# Designing a minibinder for a Croceibacter atlanticus response regulator

The target is a two-component system response regulator from Croceibacter atlanticus, possibly just one domain of it.

Target sequence: MTCIIIDDDKTAIDVLTKHCSKIENLYVKRTFLNPKLALKFLNNNKVDFIFLDLHMPKINGYSFINLIATPQKVIITTIDRDSAYRAFEYNCIVDYIEKPYTLERVLQSLRKIEKSISLSKVGNTIHDTHKDLYVELNKKFVKIPVAGIQFIKRHLNGIEIYTTRRSYFIKSSLNKVMQKLSPSMFIRTHQSYIINLTKITNIKNGMVLINQNKIPVSRSYKNHLTSRINIFK

Starting binder sequence: HSEEEEDEEFERLFELFRRIFFRSRRQGGKPGDMINLLDEDQFLKLVKFVEMLQRRGFSYREFLRFLLEEYEEEQ

Backbone model:
């Protein structure tokens, strides 16, 4: 995912750039202190969204949006939340963030951008890309596609998330990660396991088979599992 | 100050940006590339002009589309 940052305050750009550098698969193509140069860039370059300061000398953020010649998704940044009330008048404005930025708030805005992109693709692409996980690894936030998660295993010092491509080790708990996952797709089968219901290939003898992995189902979870799957007898 | 003075300024700015747009198009520019031909003073005039368009119920994109259609009719 690509973006640009437009703000007449260099310090604000540096803070936001630092947050973005901690997020895997987000690329800040350019930053602009000068809105005219940003408009020239947007006329010749595609980006997925822009970060746009509301208060700039000579041209405010709403006037800037009005000068964009092609449709563009926008996240407004502002020191004054009260000035953001006009944002609902613009369909292209996906979110607004009050300065000073936090990494968590930036991540929330990215989730809104991804949802906005996914909704525009409803007729052409997979509908099940919901609430992808962002996890911290090596001081970076990594996106884990939820549709690719097969199961999650507890370890003594954290959890391991198994996907179709690789596994990820996270210092967290099954309870915490379950709160971030859709209960329509994920269920706890054991004190040490969460599974993706859509990835089950076989169920036998108190076990669930997912991609050659045998995952136990404890007695206390068995009825919950069978109520969630469509068993033809 | 007067409504007639604002209307006169609007018409002058309309013609200014129409001419710059046509020059940009003759050079092979996309509709938005008119901005590339503006100096700083003209850019600030464009900001003001777009605000005047919006008070009259038009968007910048609608203005560019109108000029593009007019240019194509003159070809």
């Amino acid at each position: 995912m690509t973006c640009i940052i437009i703000d007449d305050d260099k310090t604000a750009i540096d803070v936001l750039t630092k947050h973005c550098s901690k997020i895997e698969n987000l690329y800040v193509k350019r930053t602009f202190l000068n809105p005219k140069l940003a408009l020239k860039f947007l006329n010749n370059n595609k980006v997925d969204f822009i970060f746009l300061d509301l208060h700039m000398p000579k041209i405010n953020g709403y006037s800037f949006i009005n000068l964009i010649a092609t449709p563009q998704k926008v996240i407004i940044t502002t020191i004054d939340r009260d000035s953001a009330y006009r944002a609902f008048e613009y369909n292209c404005i996906v979110d607004y963030i009050e300065k000073p930025y936090t990494l968590e708030r930036v991540l929330q805005s990215l989730r809104k951008i991804e949802k906005s992109i996914s909704l525009s693709k409803v007729g052409n692409t997979i509908h099940d890309t919901h609430k992808d996980l962002y996890v911290e690894l090596n001081k970076k936030f990594v996106k884990i596609p939820v549709a690719g998660i097969q199961f999650i295993k507890r370890h003594l010092n954290g959890i391991e998330i198994y996907t179709t491509r690789r596994s990820y080790f996270i210092k967290s708990s099954l309870n915490k990660v379950m709160q971030k996952l859709s209960p329509s797709m994920f269920i706890r089968t054991h004190q040490s396991y969460i599974i993706n219901l859509t990835k089950i290939t076989n169920i036998k003898n108190g076990m669930v088979l997912i991609n050659q992995n045998k995952i136990p189902v404890s007695r206390s979870y068995k009825n919950h599992l069978t109520s969630r799957i469509n068993i033809f007898k | 100050h007067s409504e007639e003075e604002e209307d006169e300024e609007f018409e002058r700015l309309f013609e200014l940006f129409r001419r710059i747009f046509f020059r940009s198009r003759r050079q092979g520019g996309k509709p938005g590339d008119m901005i590339n031909l503006l100096d700083e003073d003209q850019f600030l005039k464009l900001v003001k002009f777009v605000e005047m368009l919006q008070r009259r119920g038009f968007s910048y994109r609608e203005f560019l589309r109108f000029l593009l259609e007019e240019y194509e009719e003159e070809q």

All structures here are computer models, and every effect on binding is predicted from them rather than measured.

## The binder's outer helices

Q: What does Arg61Leu/Leu64Met, in binder helix 4, do to the starting design?

A: Computed binding goes down. Arg61 hydrogen-bonds to the backbone of target Ile68 and Thr70 and rests against Ala69. Leucine's side chain cannot make those bonds, and the binder shifts, leaving Leu61 only grazing Ala69. Position 64 grazes it as either residue, so losing arginine is the likelier cause. The starting design remains the current lead.

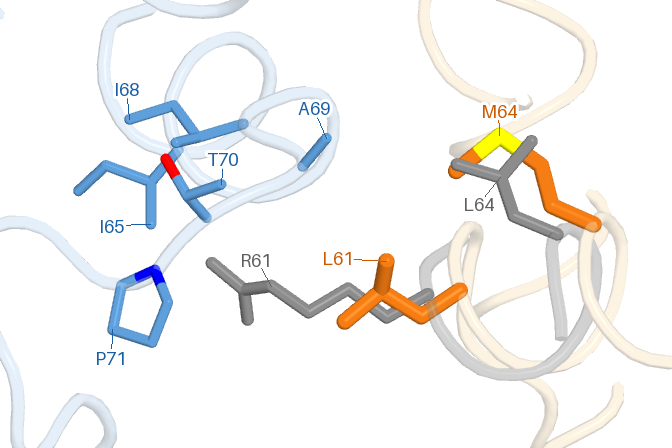
Arg61Leu/Leu64Met near target Ile68, Ala69 and Thr70, with old side chains in gray, new ones in orange and target residues in blue. Only one of the repeated predictions is pictured each time, with dashes for its possible hydrogen bonds; a bond that most other predictions lack is treated as absent in the text.

Q: How does Glu9Leu, in binder helix 1, compare?

A: Predicted binding is essentially unchanged. Neither side chain keeps steady contact with the target, so the added hydrophobic surface has no partner there. Glu9 stays.

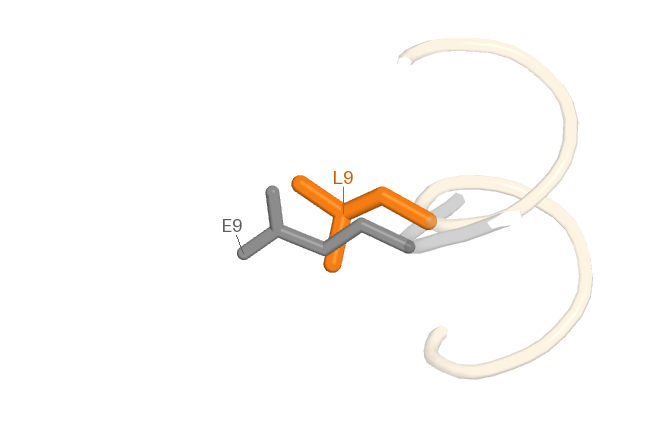
Glu9Leu, with no target residue close enough to draw.

## Helices 2 and 3 and their surroundings

Q: What happens with Ile35Leu/Val47Arg, in binder helices 2 and 3?

A: The pair is computed to be strongly unfavorable and is dropped. In the current lead, Ile35 lies against target Lys36 and Leu39, and Val47 against Ile59. The variant has no reliable modelled pose, so its contacts are unknown. A long, charged arginine probably suits valine's nonpolar site poorly, though leucine's different branching may also matter.

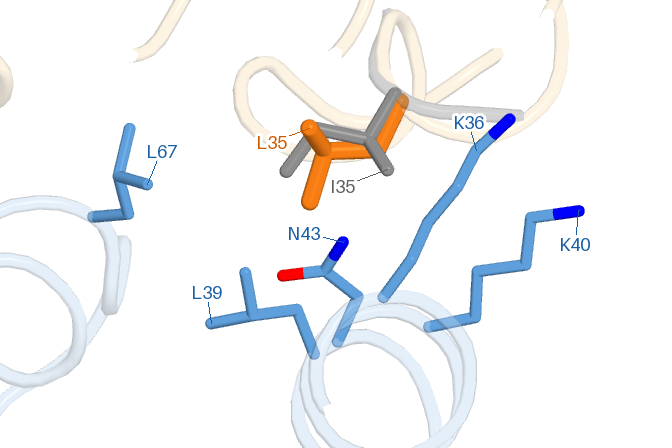
Ile35Leu, superimposed near target Lys36, Leu39 and Lys40.

Q: How does Asp39Leu/Leu46His, in the loop before helix 3 and the helix itself, fare?

A: It comes out behind in the prediction and is set aside. Binder Asp39 only brushes target Lys36, whereas Leu46 sits against Leu67. The variant cannot be placed with confidence, but the more polar histidine plausibly spoils that leucine-to-leucine contact. Removing a negative charge near lysine could also contribute.

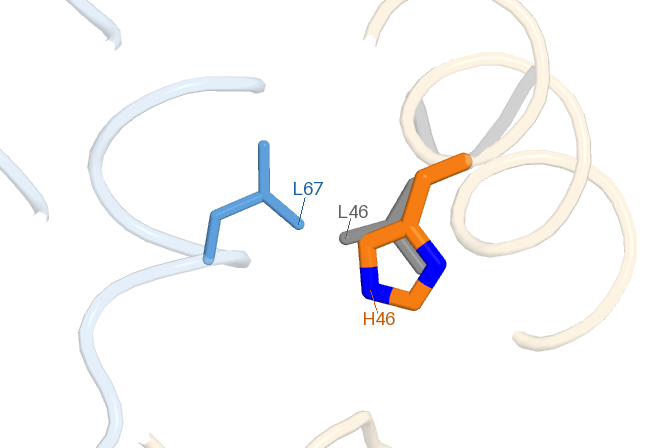
Leu46His, superimposed beside target Leu67.

Q: What about Lys30Arg/Glu51Tyr, in a binder loop and helix 3?

A: Predicted binding is reduced, so the current lead stands. Lys30 lightly touches target Asn43 and Asn44, and Glu51 lightly touches Ser63. These faint contacts do not explain the result, and the variant's position on the target is uncertain.

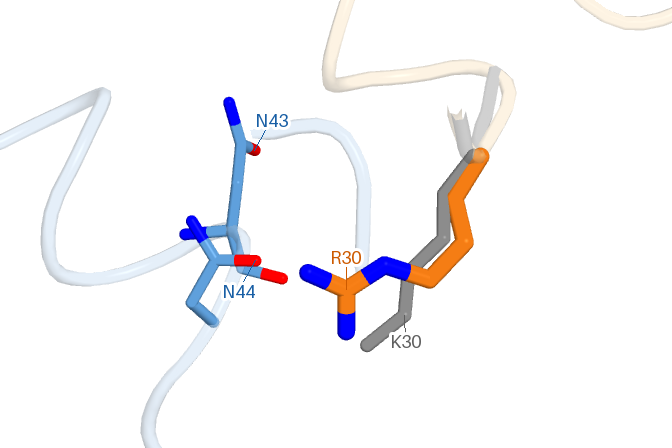
Lys30Arg, superimposed near target Asn43 and Asn44.

Q: Where does Val47Glu/Glu51Leu, both in helix 3, leave the design?

A: Computed binding goes down sharply, and neither mutation is kept. The pair puts a charge where Val47 meets target Ile59 and removes one beside Ser63, and no dependable pose emerges. Both charges tried at position 47 accompany large losses, suggesting a need for a nonpolar residue, although neither is tested alone.

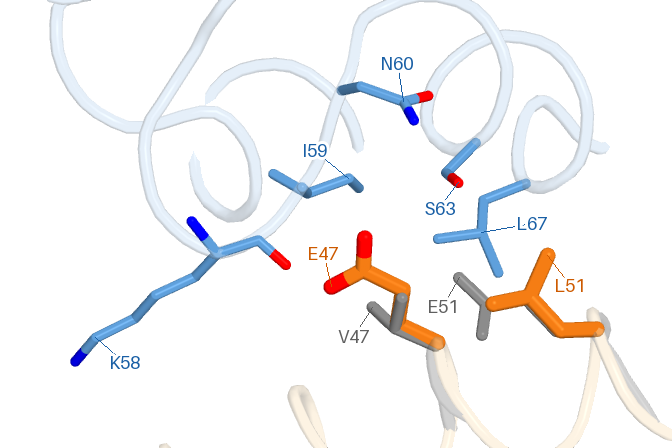
Val47Glu/Glu51Leu, superimposed near target Ile59, Ser63 and Leu67.

Q: What follows from Phe43Trp/Leu46Ile, also in helix 3?

A: This combination is computed to be unfavorable and goes no further. Binder Phe43 nestles against target Lys36, Leu39 and Leu67, with Leu46 also on Leu67. The variant's placement is unclear. Both replacements are hydrophobic, so shape may be the issue: tryptophan is bulkier, and isoleucine branches closer to the backbone.

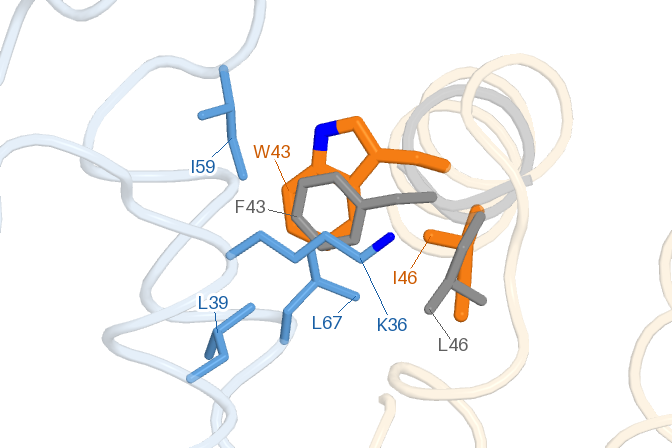
Phe43Trp/Leu46Ile near target Lys36, Leu39, Ile59 and Leu67.

Q: How does the binder respond to Glu40Trp/Tyr60Ile, in helices 3 and 4?

A: It falls behind the current lead in the prediction, so both original residues stay. Glu40 lies at the fringe of target Lys36 and Lys58, and Tyr60 covers Leu67. With no trustworthy pose for the variant, either the lost negative charge or the lost aromatic ring could be responsible.

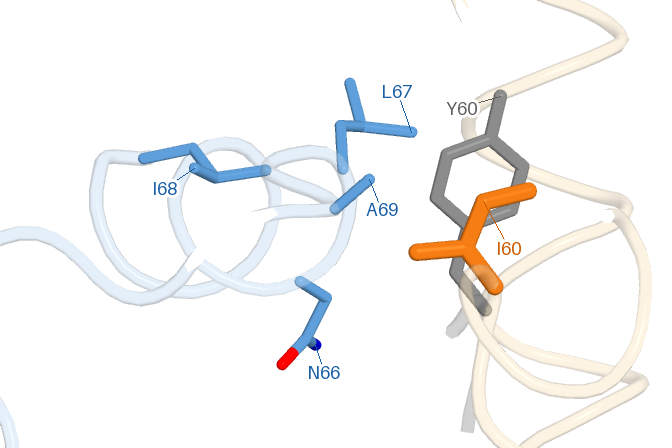
Tyr60Ile near target Asn66, Leu67, Ile68 and Ala69.

Q: What is the effect of Gly32Leu/Asp33Thr, in helix 2?

A: Predicted binding is reduced, and the pair is discarded. The backbone of binder Gly32 hydrogen-bonds to target Asn43, while Asp33 skims Asn43 and Asn44. The variant has no well-defined pose. These polar neighbors may suit leucine poorly, or the aspartate may be missed.

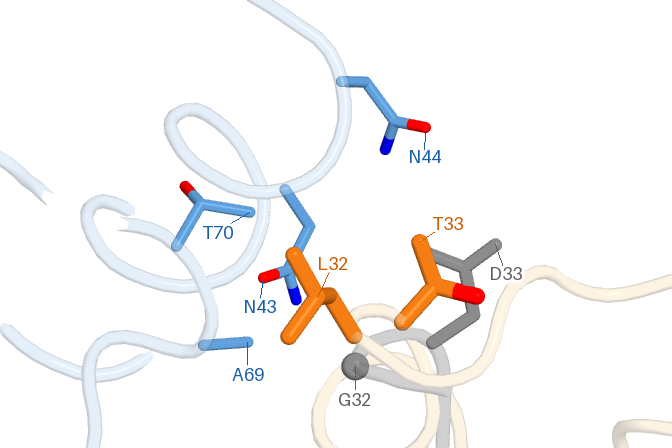
Gly32Leu/Asp33Thr, superimposed near target Asn43, Asn44 and Ala69.

Q: What does Phe43Leu/Leu64Val, in helices 3 and 4, bring?

A: It comes out far behind in the prediction, and the starting design is still the current lead. Both side chains shrink, and the variant finds no convincing pose. Phe43 spans target Lys36, Leu39 and Leu67, whereas Leu64 hardly reaches Ala69, making position 43 the stronger suspect. Together with the tryptophan result, this hints that the site fits phenylalanine specifically.

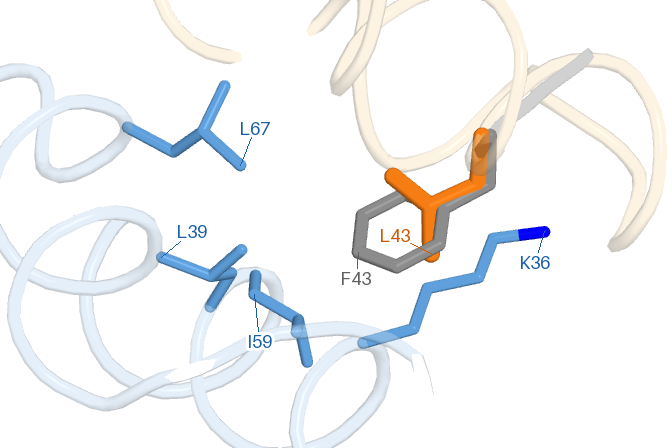
Phe43Leu, superimposed near target Lys36, Leu39, Ile59 and Leu67.

## The rim of the interface

Q: What does Leu44Met/Gln54Arg, both in helix 3, do?

A: Computed binding goes up, and this variant becomes the current lead. Met44 lies against target Lys58, as leucine did. Gln54 touched and hydrogen-bonded to Asn66, but in the shifted pose Arg54 reaches Tyr90 instead. Arginine's long, flat-ended side chain can sit well on an aromatic ring, but this round cannot separate its effect from methionine's.

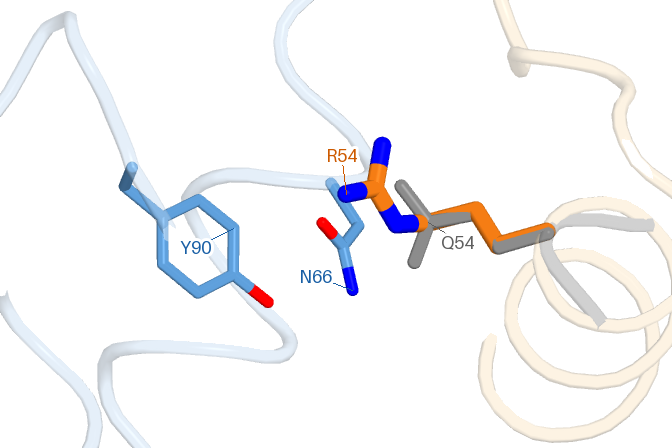
Gln54Arg, superimposed near target Asn66 and Tyr90.

Q: How does Gly32Glu, in helix 2, compare with that design?

A: Predicted binding is improved, and Glu32 joins the current lead. The backbone hydrogen bond to target Asn43 survives, and the new side chain now leans on that residue. Elsewhere, binder Glu51 gains a hydrogen bond to Asn66. This lone mutation shows that position 32 has room for a side chain, and a polar one may suit it better than the leucine tried earlier.

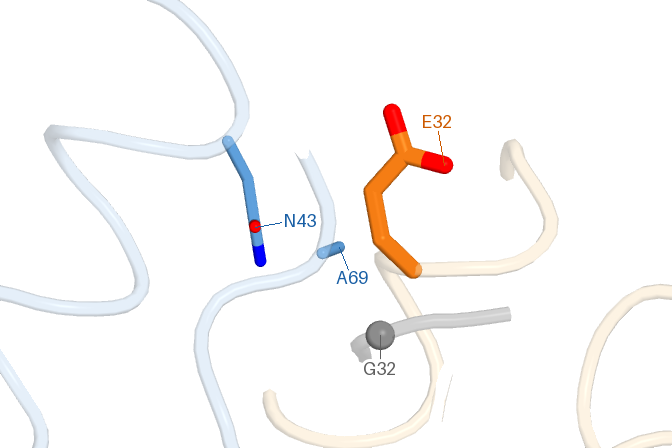
Gly32Glu near target Asn43 and Ala69.

Q: What happens with Glu51Gly/Arg61Lys, in helices 3 and 4?

A: The pair is computed to be highly unfavorable and is not kept. Glu51 now hydrogen-bonds to target Ser63 and Asn66, whereas glycine makes no lasting contact and may also loosen the helix. Arg61 bonds to the backbone of Ile68, Ala69 and Thr70. In the shifted pose, Lys61 still touches Ala69 and Thr70 but loses those bonds and the contact with Pro71. Positive charge alone apparently cannot replace arginine's broad hydrogen-bonding group, though either mutation could drive the loss.

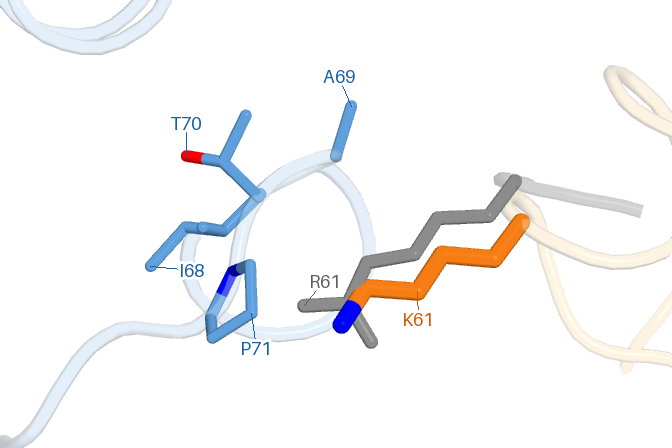
Arg61Lys near target Ile68, Ala69, Thr70 and Pro71.

## The binder's loops and nearby helices

Q: What comes of Phe58Met/Glu62Ser, in a loop and helix 4?

A: Predicted binding stays about the same, so the current lead is retained. Neither original residue contacts the target steadily, nor does Ser62. Met58 reaches target His224, but the pose moves, costing the Glu51 bond to Ser63 and Arg61's packing against Thr70. The gain and losses may cancel.

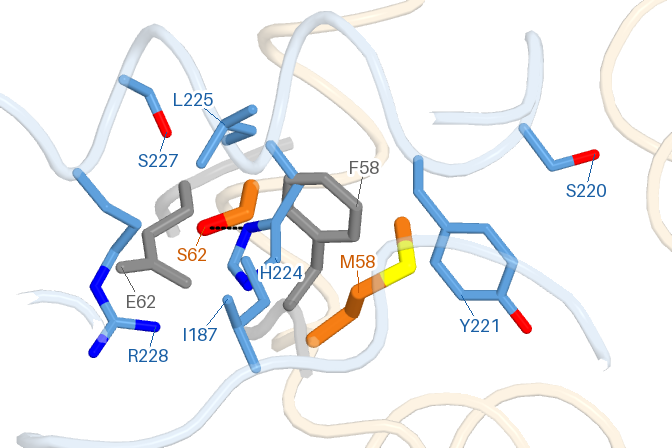
Phe58Met/Glu62Ser near target Tyr221, His224 and Arg228.

Q: How does Phe21Ala/Leu38Met, in helix 1 and the loop after helix 2, fare?

A: It comes out ahead in the prediction, and both mutations are carried forward. Position 21 has no steady target contact before or after, and Met38 keeps leucine's backbone hydrogen bond to target Lys36. Elsewhere, binder Val47 settles against Leu67 and Leu64 against Ala69, while Lys30 loses a hydrogen bond to Asn44. The benefit may be indirect, and neither mutation can be credited alone.

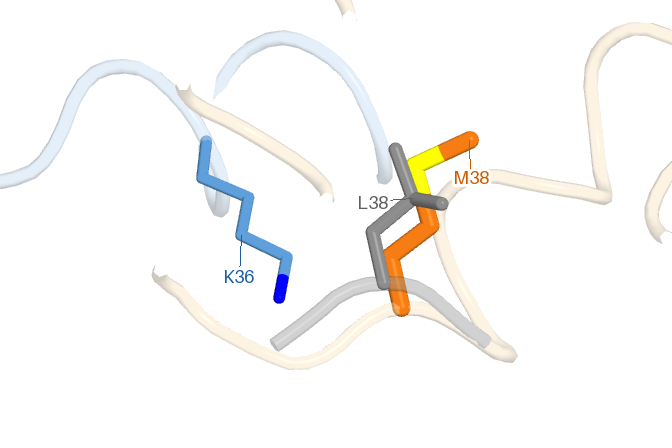
Leu38Met beside target Lys36.

## What this target wants

The best design overall carries Phe21Ala/Gly32Glu/Leu38Met/Leu44Met/Gln54Arg. Its modelled interface is confident, and its predicted binding is greatly improved over the start.

Final binder sequence: HSEEEEDEEFERLFELFRRIAFRSRRQGGKPEDMINLMDEDQFMKLVKFVEMLRRRGFSYREFLRFLLEEYEEEQ

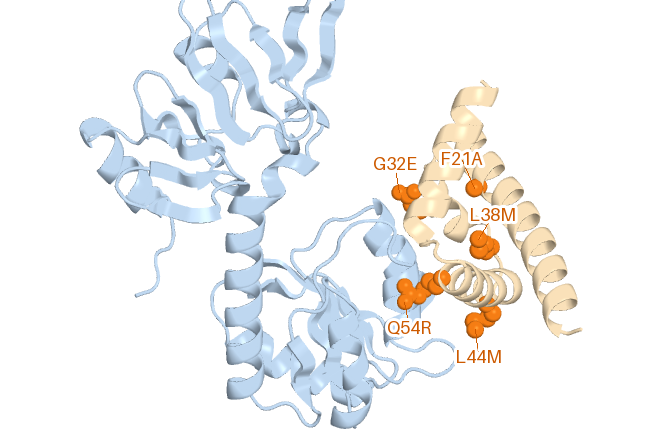
The final complex, with the target in pale blue, the binder in pale orange and side chains that differ from the start as orange spheres.

The predictions favor a closely fitted hydrophobic center. Binder Leu46, Val47, Val50 and Tyr60 gather around target Leu67, while Ile35 and Phe43 cover Leu39 and Lys36. Nearby, Met44 meets target Lys58 and Leu64 meets Ala69.

Around that center, they favor polar side chains with reach. Binder Arg61 bonds to the backbone of target Ile68 and Thr70, Glu51 bonds to Ser63, and Glu40 forms a salt bridge with Lys58. Glu32, the only gain isolated by a single mutation, rests on Asn43 and Ala69. Arg54 bonds to Asn66 in the final model, although it sits near the like-charged target Arg86.

The predictions argue against putting a charge at binder position 47, reshaping Phe43 or Leu46, and replacing Arg61 or Glu51. Those cautions all come from paired mutations, so they are firmer for the combinations than for any single residue.